A tryptophan on a strand is the landmark of this site on a 4-oxalocrotonate tautomerase domain-containing protein from Patulibacter. The site also takes in a loop dotted with prolines and aspartates, and helices bearing arginines and glutamates. The binder is an antibody Fv. Every structure and binding effect described here comes from computation, with nothing measured at the bench.

Target: MPILHVRALPTHDPTDVRSVVEGLCEDVAAATGIALAEISVTWTWLAAGHYATGGTAGAAQAEDEHPILVDVLVADRHPQERIERLLLAVADGLGRRTEVTRENVVVTAVPVRSGHVLGRGRIERW

Starting antibody: VH: EVKLEESGGGLVQPGGSMKLSCAASGFKFSETFMDWVRQSPEKGLEWVAEIETKFISYATNYAESVKGRFTISRDDSRSVVYLQMNNLKPEDTGIYYCTGKLNLYWGQGTTLTVSS VL: DIVLTQSPASLAVSLGQRATISCRASESLFDNNLQQLNWFQQKAGQPPKFLIYAAAILVSGVPARFSGSGSGTDFSLIIHPVEEDDTAVYFCQQSASDPWTFGGGTKLEIK

Predicted complex (target, then binder):
Amino acid sequence: MPILHVRALPTHDPTDVRSVVEGLCEDVAAATGIALAEISVTWTWLAAGHYATGGTAGAAQAEDEHPILVDVLVADRHPQERIERLLLAVADGLGRRTEVTRENVVVTAVPVRSGHVLGRGRIERW
Amino acid sequence: EVKLEESGGGLVQPGGSMKLSCAASGFKFSETFMDWVRQSPEKGLEWVAEIETKFISYATNYAESVKGRFTISRDDSRSVVYLQMNNLKPEDTGIYYCTGKLNLYWGQGTTLTVSS
Amino acid sequence: DIVLTQSPASLAVSLGQRATISCRASESLFDNNLQQLNWFQQKAGQPPKFLIYAAAILVSGVPARFSGSGSGTDFSLIIHPVEEDDTAVYFCQQSASDPWTFGGGTKLEIK
């Protein structure tokens, strides 16, 4: 952990999702010092009309509307400053690799308590 | 402005070798996977090889028809993609296009002719 | 490998009319909530140009008279109204499964 879940409307030009998710893993590792092997990123395209902001459903990814949504599941042991670097790295990484600006990305840290992760067959504690 | 410019094509005898180059500009080359697509009258458009970014150690993949004979590589500092082609066969004849960003970007192509 | 079959192989359409080009896949192209079927235009002496991705999404700069539809295994490219500049060969391509493959092409001529 951390685990990033990215959700976006289809972009105007094709997005190389493979390259983006791989790059985001590297960005998080570089920004936080968390081992690359601990970082996961998933990508989900949202169907046209399946994402509303301010009561308006979007069909395609706009540059400044319907921000790309990222939930970051992360252990609650990290200092606030590291969490902030993580969130910024994700937004910057998406801004560099997609057609949205970093300002059109919403990244949310979801803290996870010790003992609330099962990984590799074991309850993880910290 | 995105530009891809291939070079290195020409006439070669069966069993020979050739190296193609593709100079890229106008996009974030080092963060973009690149590939080669060839075109012939007999087989139409055919994907040949891809090379991924530094983040996955420049992983490569090849069409079965060229595996073991062709090697794709890249130089991110110079924004160039290469295709080394060995043991060439007449069926490798065609126009070779350098492409990027999921075939959004295309060069003008360079022609390879493999003939006695 | 996924086989793409285009029809017709060629068609002639009067200026201002509708052209419809079909592409059929040997298996479903639905992947990650998108129909992974793309369309390209190739004019004589030029490389292919990306027109449509995910069955129906127009690439930036492509005129609105181009549209795409379809799902699963059956897809169409529609050009309406047809203009003289549309004389080209049109290819479908699937990006659902490696290796990515192309259809055989459809030649469009303006009468």
């Amino acid at each position: 952990m951390p685990i990033l879940h990215v959700r976006a409307l289809p972009t105007h030009d094709p997005t190389d999702v493979r390259s983006v998710v791989e790059g985001l893993c590297e960005d998080v590792a570089a920004a936080t010092g968390i081992a690359l092997a601990e970082i996961s990123v998933t990508w989900t395209w949202l169907a046209a009309g399946h994402y509303a902001t301010g009561g308006t459903a979007g069909a395609a990814q706009a540059e400044d509307e319907h921000p790309i949504l990222v939930d970051v599941l992360v252990a609650d042991r990290h200092p606030q400053e590291r969490i902030e670097r993580l969130l910024l790295a994700v937004a910057d990484g998406l801004g560099r690799r997609t057609e949205v600006t970093r300002e059109n990305v919403v990244v949310t840290a979801v803290p996870v308590r010790s003992g609330h992760v099962l990984g590799r067959g074991r309850i993880e504690r910290w | 402005e995105v530009k891809l410019e291939e070079s290195g094509g020409g006439l070669v005898q069966p069993g020979g070798s050739m190296k193609l180059s593709c100079a890229a500009s106008g996009f974030k080359f080092s963060e973009t996977f690149m590939d080669w697509v060839r075109q012939s009258p007999e087989k139409g458009l055919e994907w040949v090889a891809e090379i991924e970014t530094k983040f996955i150690s420049y992983a490569t993949n090849y069409a079965e028809s060229v595996k073991g004979r062709f090697t794709i590589s890249r130089d991110d500092s110079r924004s160039v993609v290469y295709l080394q082609m060995n043991n060439l066969k007449p069926e490798d004849t065609g126009i070779y296009y350098c492409t990027g960003k999921l075939n959004l970007y295309w060069g003008q192509g360079t022609t390879l002719t493999v003939s006695s | 490998d996924i086989v793409l079959t285009q029809s017709p192989a060629s068609l002639a359409v009067s200026l201002g009319q509708r052209a419809t080009i079909s592409c059929r896949a040997s298996e479903s192209l639905f992947d990650n909530n998108l129909q992974q079927l793309n369309w390209f235009q190739q004019k004589a002496g030029q490389p292919p140009k990306f027109l449509i991705y995910a069955a129906a999404i127009l690439v930036s700069g492509v005129p609105a008279r181009f549209s795409g539809s379809g799902s699963g295994t059956d897809f169409s490219l529609i050009i309406h109204p047809v203009e003289e500049d549309d004389t080209a060969v049109y290819f479908c391509q699937q990006s659902a499964s490696d290796p990515w493959t192309f259809g055989g092409g459809t030649k469009l001529e303006i009468k």

Numbering runs sequentially along each chain and follows no antibody scheme. Antibody residues are marked heavy or light; all others belong to the target. At the start, the heavy chain faces the helices, the first light-chain CDR meets Trp45, and both chains share the loop from Pro10 to Asp16. Each mutant is built from the incumbent, the best design so far, and compared with it.

What does heavy K28F/T53S do?

Result: The pair is predicted to be tolerated, with no gain, so the incumbent stays. Heavy Lys28 hydrogen-bonds to the Arg96 backbone, whereas phenylalanine only grazes that residue. Heavy Ser53, like the threonine, just reaches Ser19. Light Tyr53 loses its hydrogen bonds to Thr11 while light Leu58 gains one to His12, which may partly compensate.

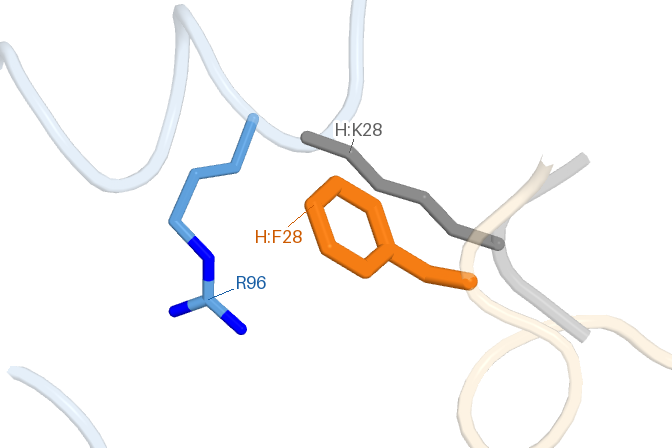
Heavy K28F beside Arg96, with the old side chain gray, the new one orange and the target blue. Dashes in these pictures mark polar contacts in a single prediction; the text counts only contacts that most of the models share.

How does heavy I56L, a change of branching in CDR-H2, fare?

Result: It comes out level in the prediction and is not kept. Leucine adds contact with Arg18 to the existing one with Glu22. Perhaps offsetting that, heavy Glu31 loses its backbone hydrogen bond to Ser19 and its salt bridge to Arg97.

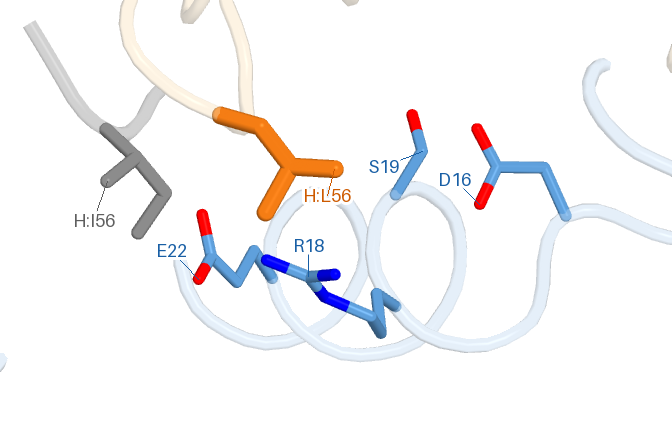
Heavy I56L with Asp16, Arg18, Ser19 and Glu22.

What about heavy E52W/K101L?

Result: This mutant is predicted to be harmless but no better, and is set aside. Heavy Glu52 forms a salt bridge with Arg18 but sits near the like charge of Glu22. Tryptophan simply lies against Arg18, plausibly shedding an attraction and a repulsion together. Heavy 101 remains at the fringe.

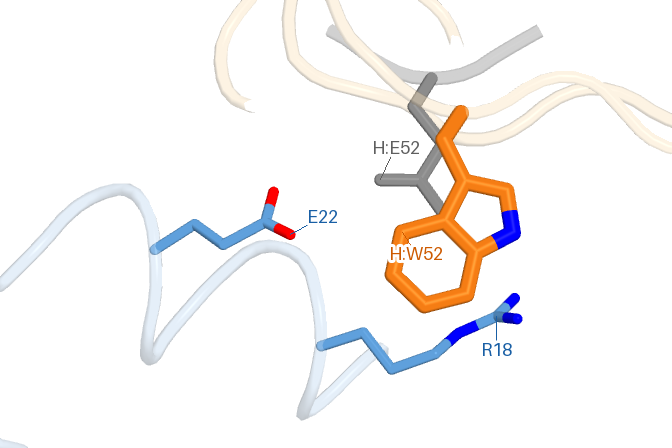
Heavy E52W with Arg18 and Glu22.

What happens with heavy E31Y/I56L plus light Q35S/A56E?

Result: The combination comes out ahead in the prediction and becomes the incumbent. In CDR-H1, heavy Tyr31 trades glutamate's polar bonds for contact with Arg96 and Arg97, whose long, flat-tipped side chains can suit an aromatic ring. Heavy Leu56 again reaches Arg18, heavy Thr53 gains a hydrogen bond to Ser19, and heavy Phe55 meets Arg97, although heavy Glu52 now lies near Asp16. Neither light substitution makes lasting contact. No single change can claim the credit.

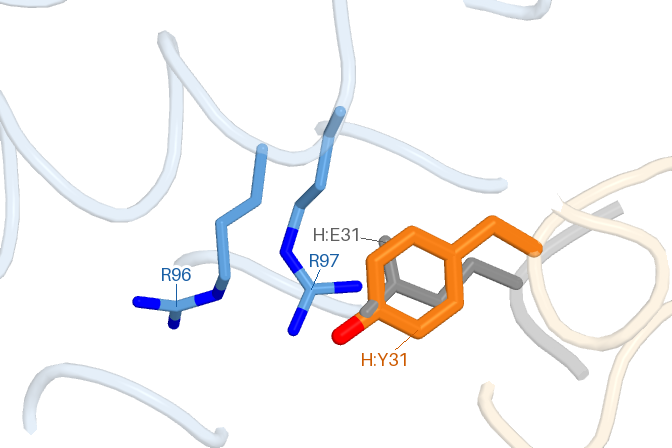
Heavy E31Y with Arg96 and Arg97.

What does removing a hydroxyl with heavy Y31F do?

Result: It is expected to hurt, and tyrosine stays. Phenylalanine keeps the contact with Arg97 but loses Arg96. The hydroxyl may help seat the ring in these polar surroundings.

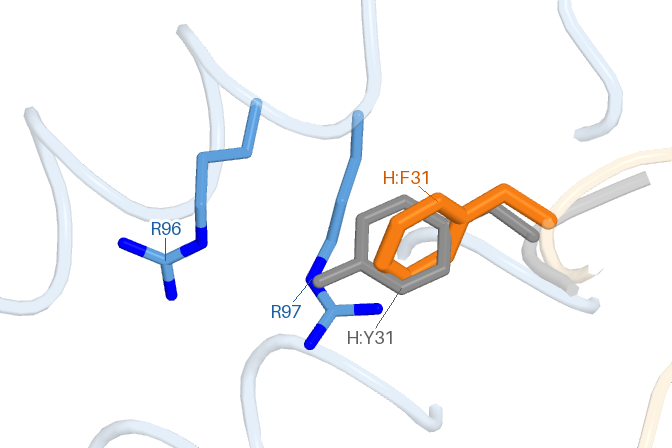
Heavy Y31F with Arg96 and Arg97.

How does CDR-L1 respond to light L34N?

Result: The substitution is predicted to be severely damaging and is dropped. Light Leu34 rests against Trp45, and with asparagine there the antibody cannot be placed reliably on the target. The two side chains are similar in size, suggesting that the indole ring needs a hydrophobic partner.

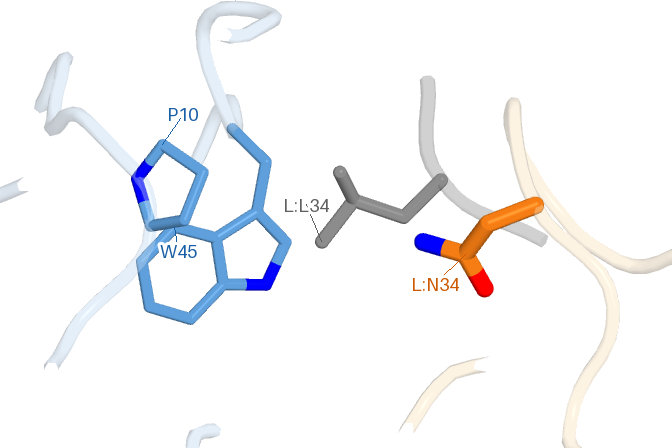
Light L34N with Pro10 and Trp45.

What comes of heavy F55Y/L102Q with light N32R/N33R?

Result: This mutant falls far behind in the prediction and is discarded. In the incumbent, heavy Phe55 covers Gly23, Glu26 and Arg97, and heavy Leu102 sits against Pro14 and Asp16. Light Asn32 hydrogen-bonds to the backbone of Trp43 and Trp45, and light Asn33 to that of Trp45. Long arginines may fit this strand poorly, but the mutant has no dependable modelled arrangement, and blame cannot be assigned.

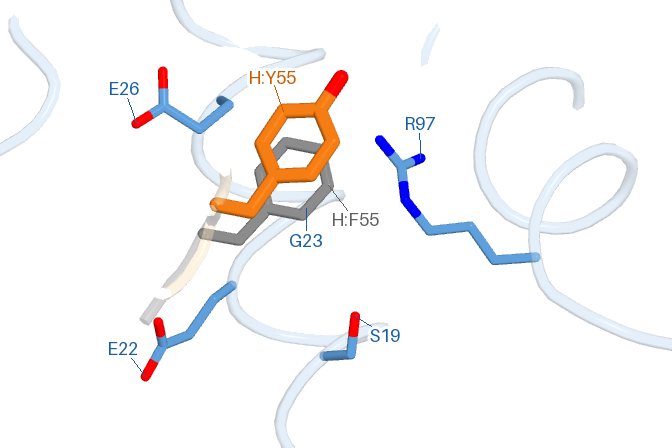
Heavy F55Y with Ser19, Glu22, Gly23, Glu26 and Arg97.

And heavy L104Y together with light Y53R?

Result: The pair is expected to hurt badly, so the incumbent stands. Heavy Leu104 contacts Asp13 and Pro14, while light Tyr53, a framework residue, lines the loop from Thr11 to Pro14 and hydrogen-bonds to Thr11. No convincing complex emerges for the mutant. Extra bulk at one position or the lost ring at the other could be responsible.

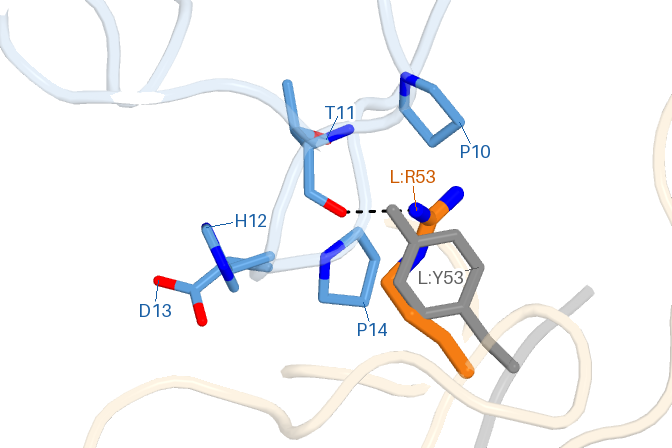
Light Y53R with the loop from Pro10 to Pro14.

Where does heavy K28E with light S60H land?

Result: Far behind in the prediction, and neither substitution is kept. Light Ser60 hydrogen-bonds to Asp13 through both backbone and side chain, whereas the larger histidine only brushes His12 and Asp13. Heavy Glu28 gives up lysine's faint contact with Gly95 and Arg96. Light Asn32 also loses its bonds to the strand, hinting at a wider shift.

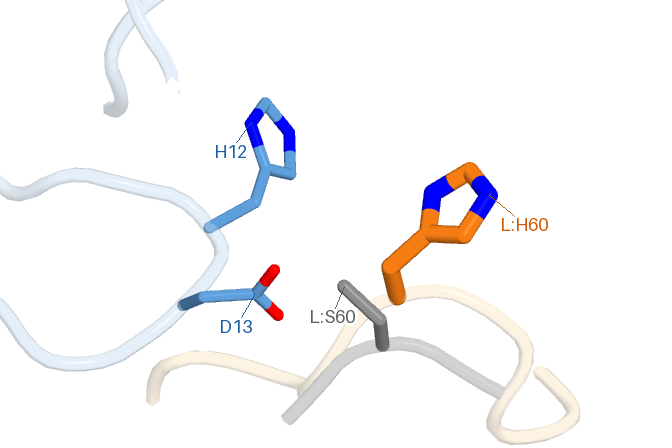
Light S60H with His12 and Asp13.

What if two rings are replaced, with heavy F33R/F55V?

Result: This is predicted to be advantageous, and the mutant takes over as incumbent. Heavy Val55 keeps Gly23 and Glu26 but no longer reaches Arg97. Heavy Arg33 only skims Asp16, as phenylalanine does, and heavy Thr53 loses its hydrogen bond to Ser19. These contacts do not explain the gain, though a positive charge near Asp16 might contribute.

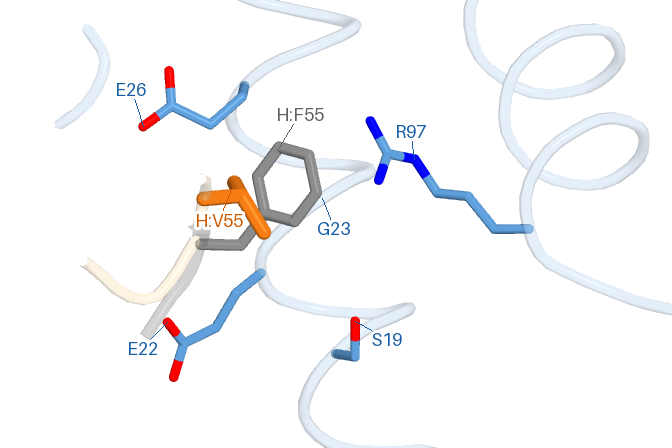
Heavy F55V with Ser19, Glu22, Gly23, Glu26 and Arg97.

How does heavy Y31F/E52Q with light D31Y/Q36E compare?

Result: The set is predicted to be harmful and is left behind. Heavy Gln52 removes a negative charge beside Asp16, and heavy Phe31 retains contact with Arg96. Neither light position engages the target steadily, but light Leu34 loses Pro10. The missing hydroxyl is a suspect, given its earlier cost alone, though this mutant does not isolate it.

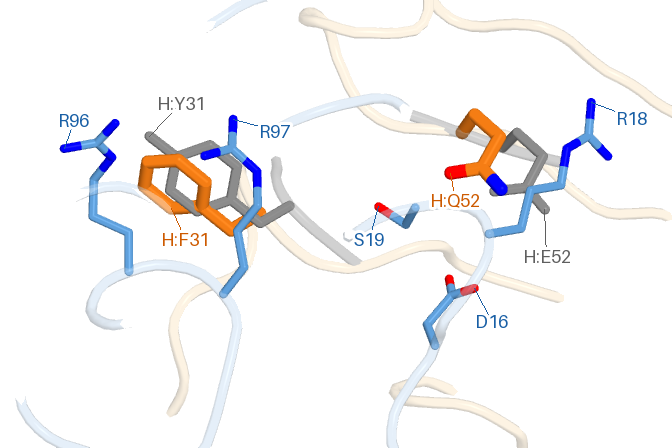
Heavy Y31F/E52Q with Asp16, Arg18, Ser19, Arg96 and Arg97.

What does heavy T53I do in CDR-H2?

Result: It is expected to help and is carried forward. In the incumbent, threonine hardly reaches Ser19, while isoleucine settles against it. The larger nonpolar side chain probably fills space that threonine, and the serine tried earlier, leave open.

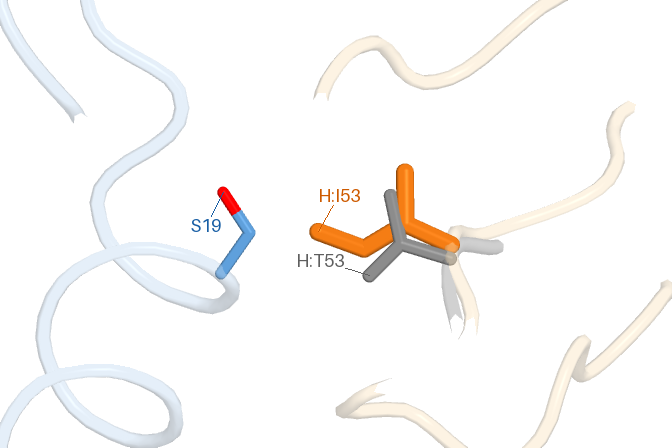
Heavy T53I with Ser19.

How about heavy L102F in CDR-H3?

Result: The substitution is predicted to be very harmful, so leucine stays. Phenylalanine contacts the same Pro14 and Asp16, but light Asn32 loses its bonds to Trp43 and Trp45, and light Ser60 its backbone bond to Asp13. The bigger ring may push the light chain out of position.

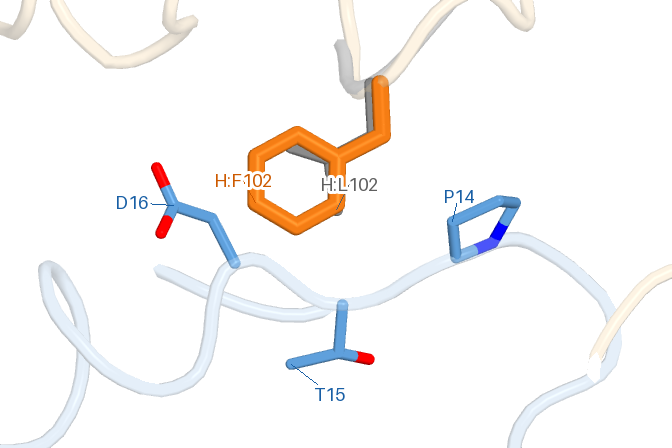
Heavy L102F with Pro14, Thr15 and Asp16.

What does heavy E52Q do alongside light P99V?

Result: The pair is predicted to be helpful and joins the incumbent. Heavy Glu52 holds a like charge close to Asp16, whereas the neutral glutamine hydrogen-bonds to it. That is a plausible source of the gain, but glutamine also appears in an earlier losing mutant, where this bond is absent. Light 99 has no lasting target contact before or after, though an indirect effect remains possible.

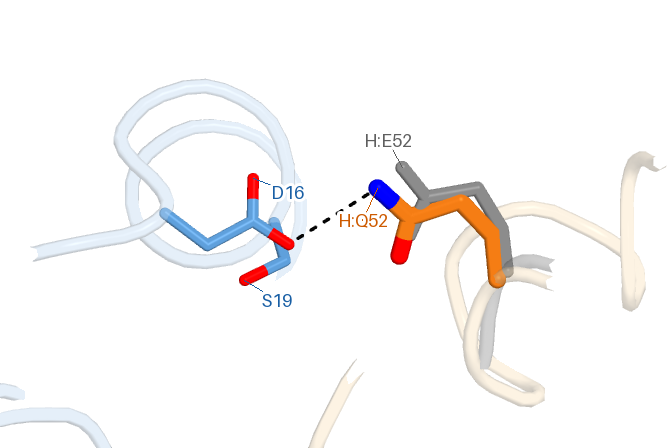
Heavy E52Q with Asp16 and Ser19.

This mutant is the best design overall, far ahead of the start in the prediction and with a confidently modelled interface. It carries heavy E31Y/F33R/E52Q/T53I/F55V/I56L and light Q35S/A56E/P99V.

Final antibody: VH: EVKLEESGGGLVQPGGSMKLSCAASGFKFSYTRMDWVRQSPEKGLEWVAEIQIKVLSYATNYAESVKGRFTISRDDSRSVVYLQMNNLKPEDTGIYYCTGKLNLYWGQGTTLTVSS VL: DIVLTQSPASLAVSLGQRATISCRASESLFDNNLSQLNWFQQKAGQPPKFLIYAAEILVSGVPARFSGSGSGTDFSLIIHPVEEDDTAVYFCQQSASDVWTFGGGTKLEIK

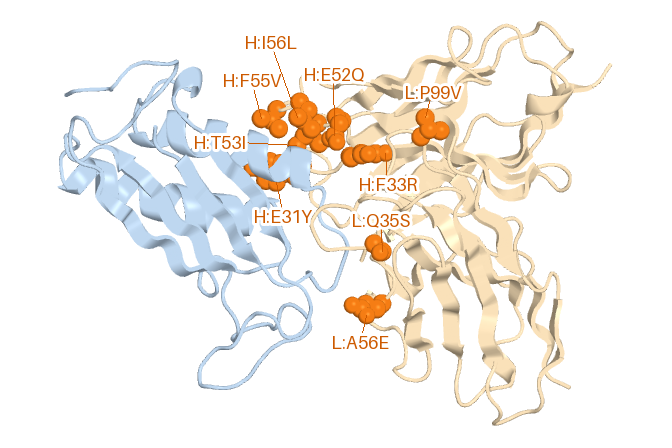
The final complex, with the target pale blue, the antibody pale orange and side chains that differ from the start as orange spheres.

So what does this target want? At the strand, the predictions favor a hydrophobic leucine at light 34 against Trp45, with short amides at light 32 and 33 bonding to the backbone. Along the loop, they favor leucines at heavy 102 and 104, tyrosine at light 53, and a small hydrogen-bonding serine at light 60. Toward the helices, they favor tyrosine at heavy 31, a neutral amide at heavy 52 beside Asp16, and aliphatic side chains at heavy 53, 55 and 56.

The evidence is clearest for light 34 and heavy 31, 53 and 102, where single substitutions shift the prediction; the rest leans on contacts and combined changes. The predictions argue against a polar residue at light 34 and phenylalanine at heavy 31 or 102. With less certainty, they also discourage arginine at light 32, 33 or 53 and histidine at light 60.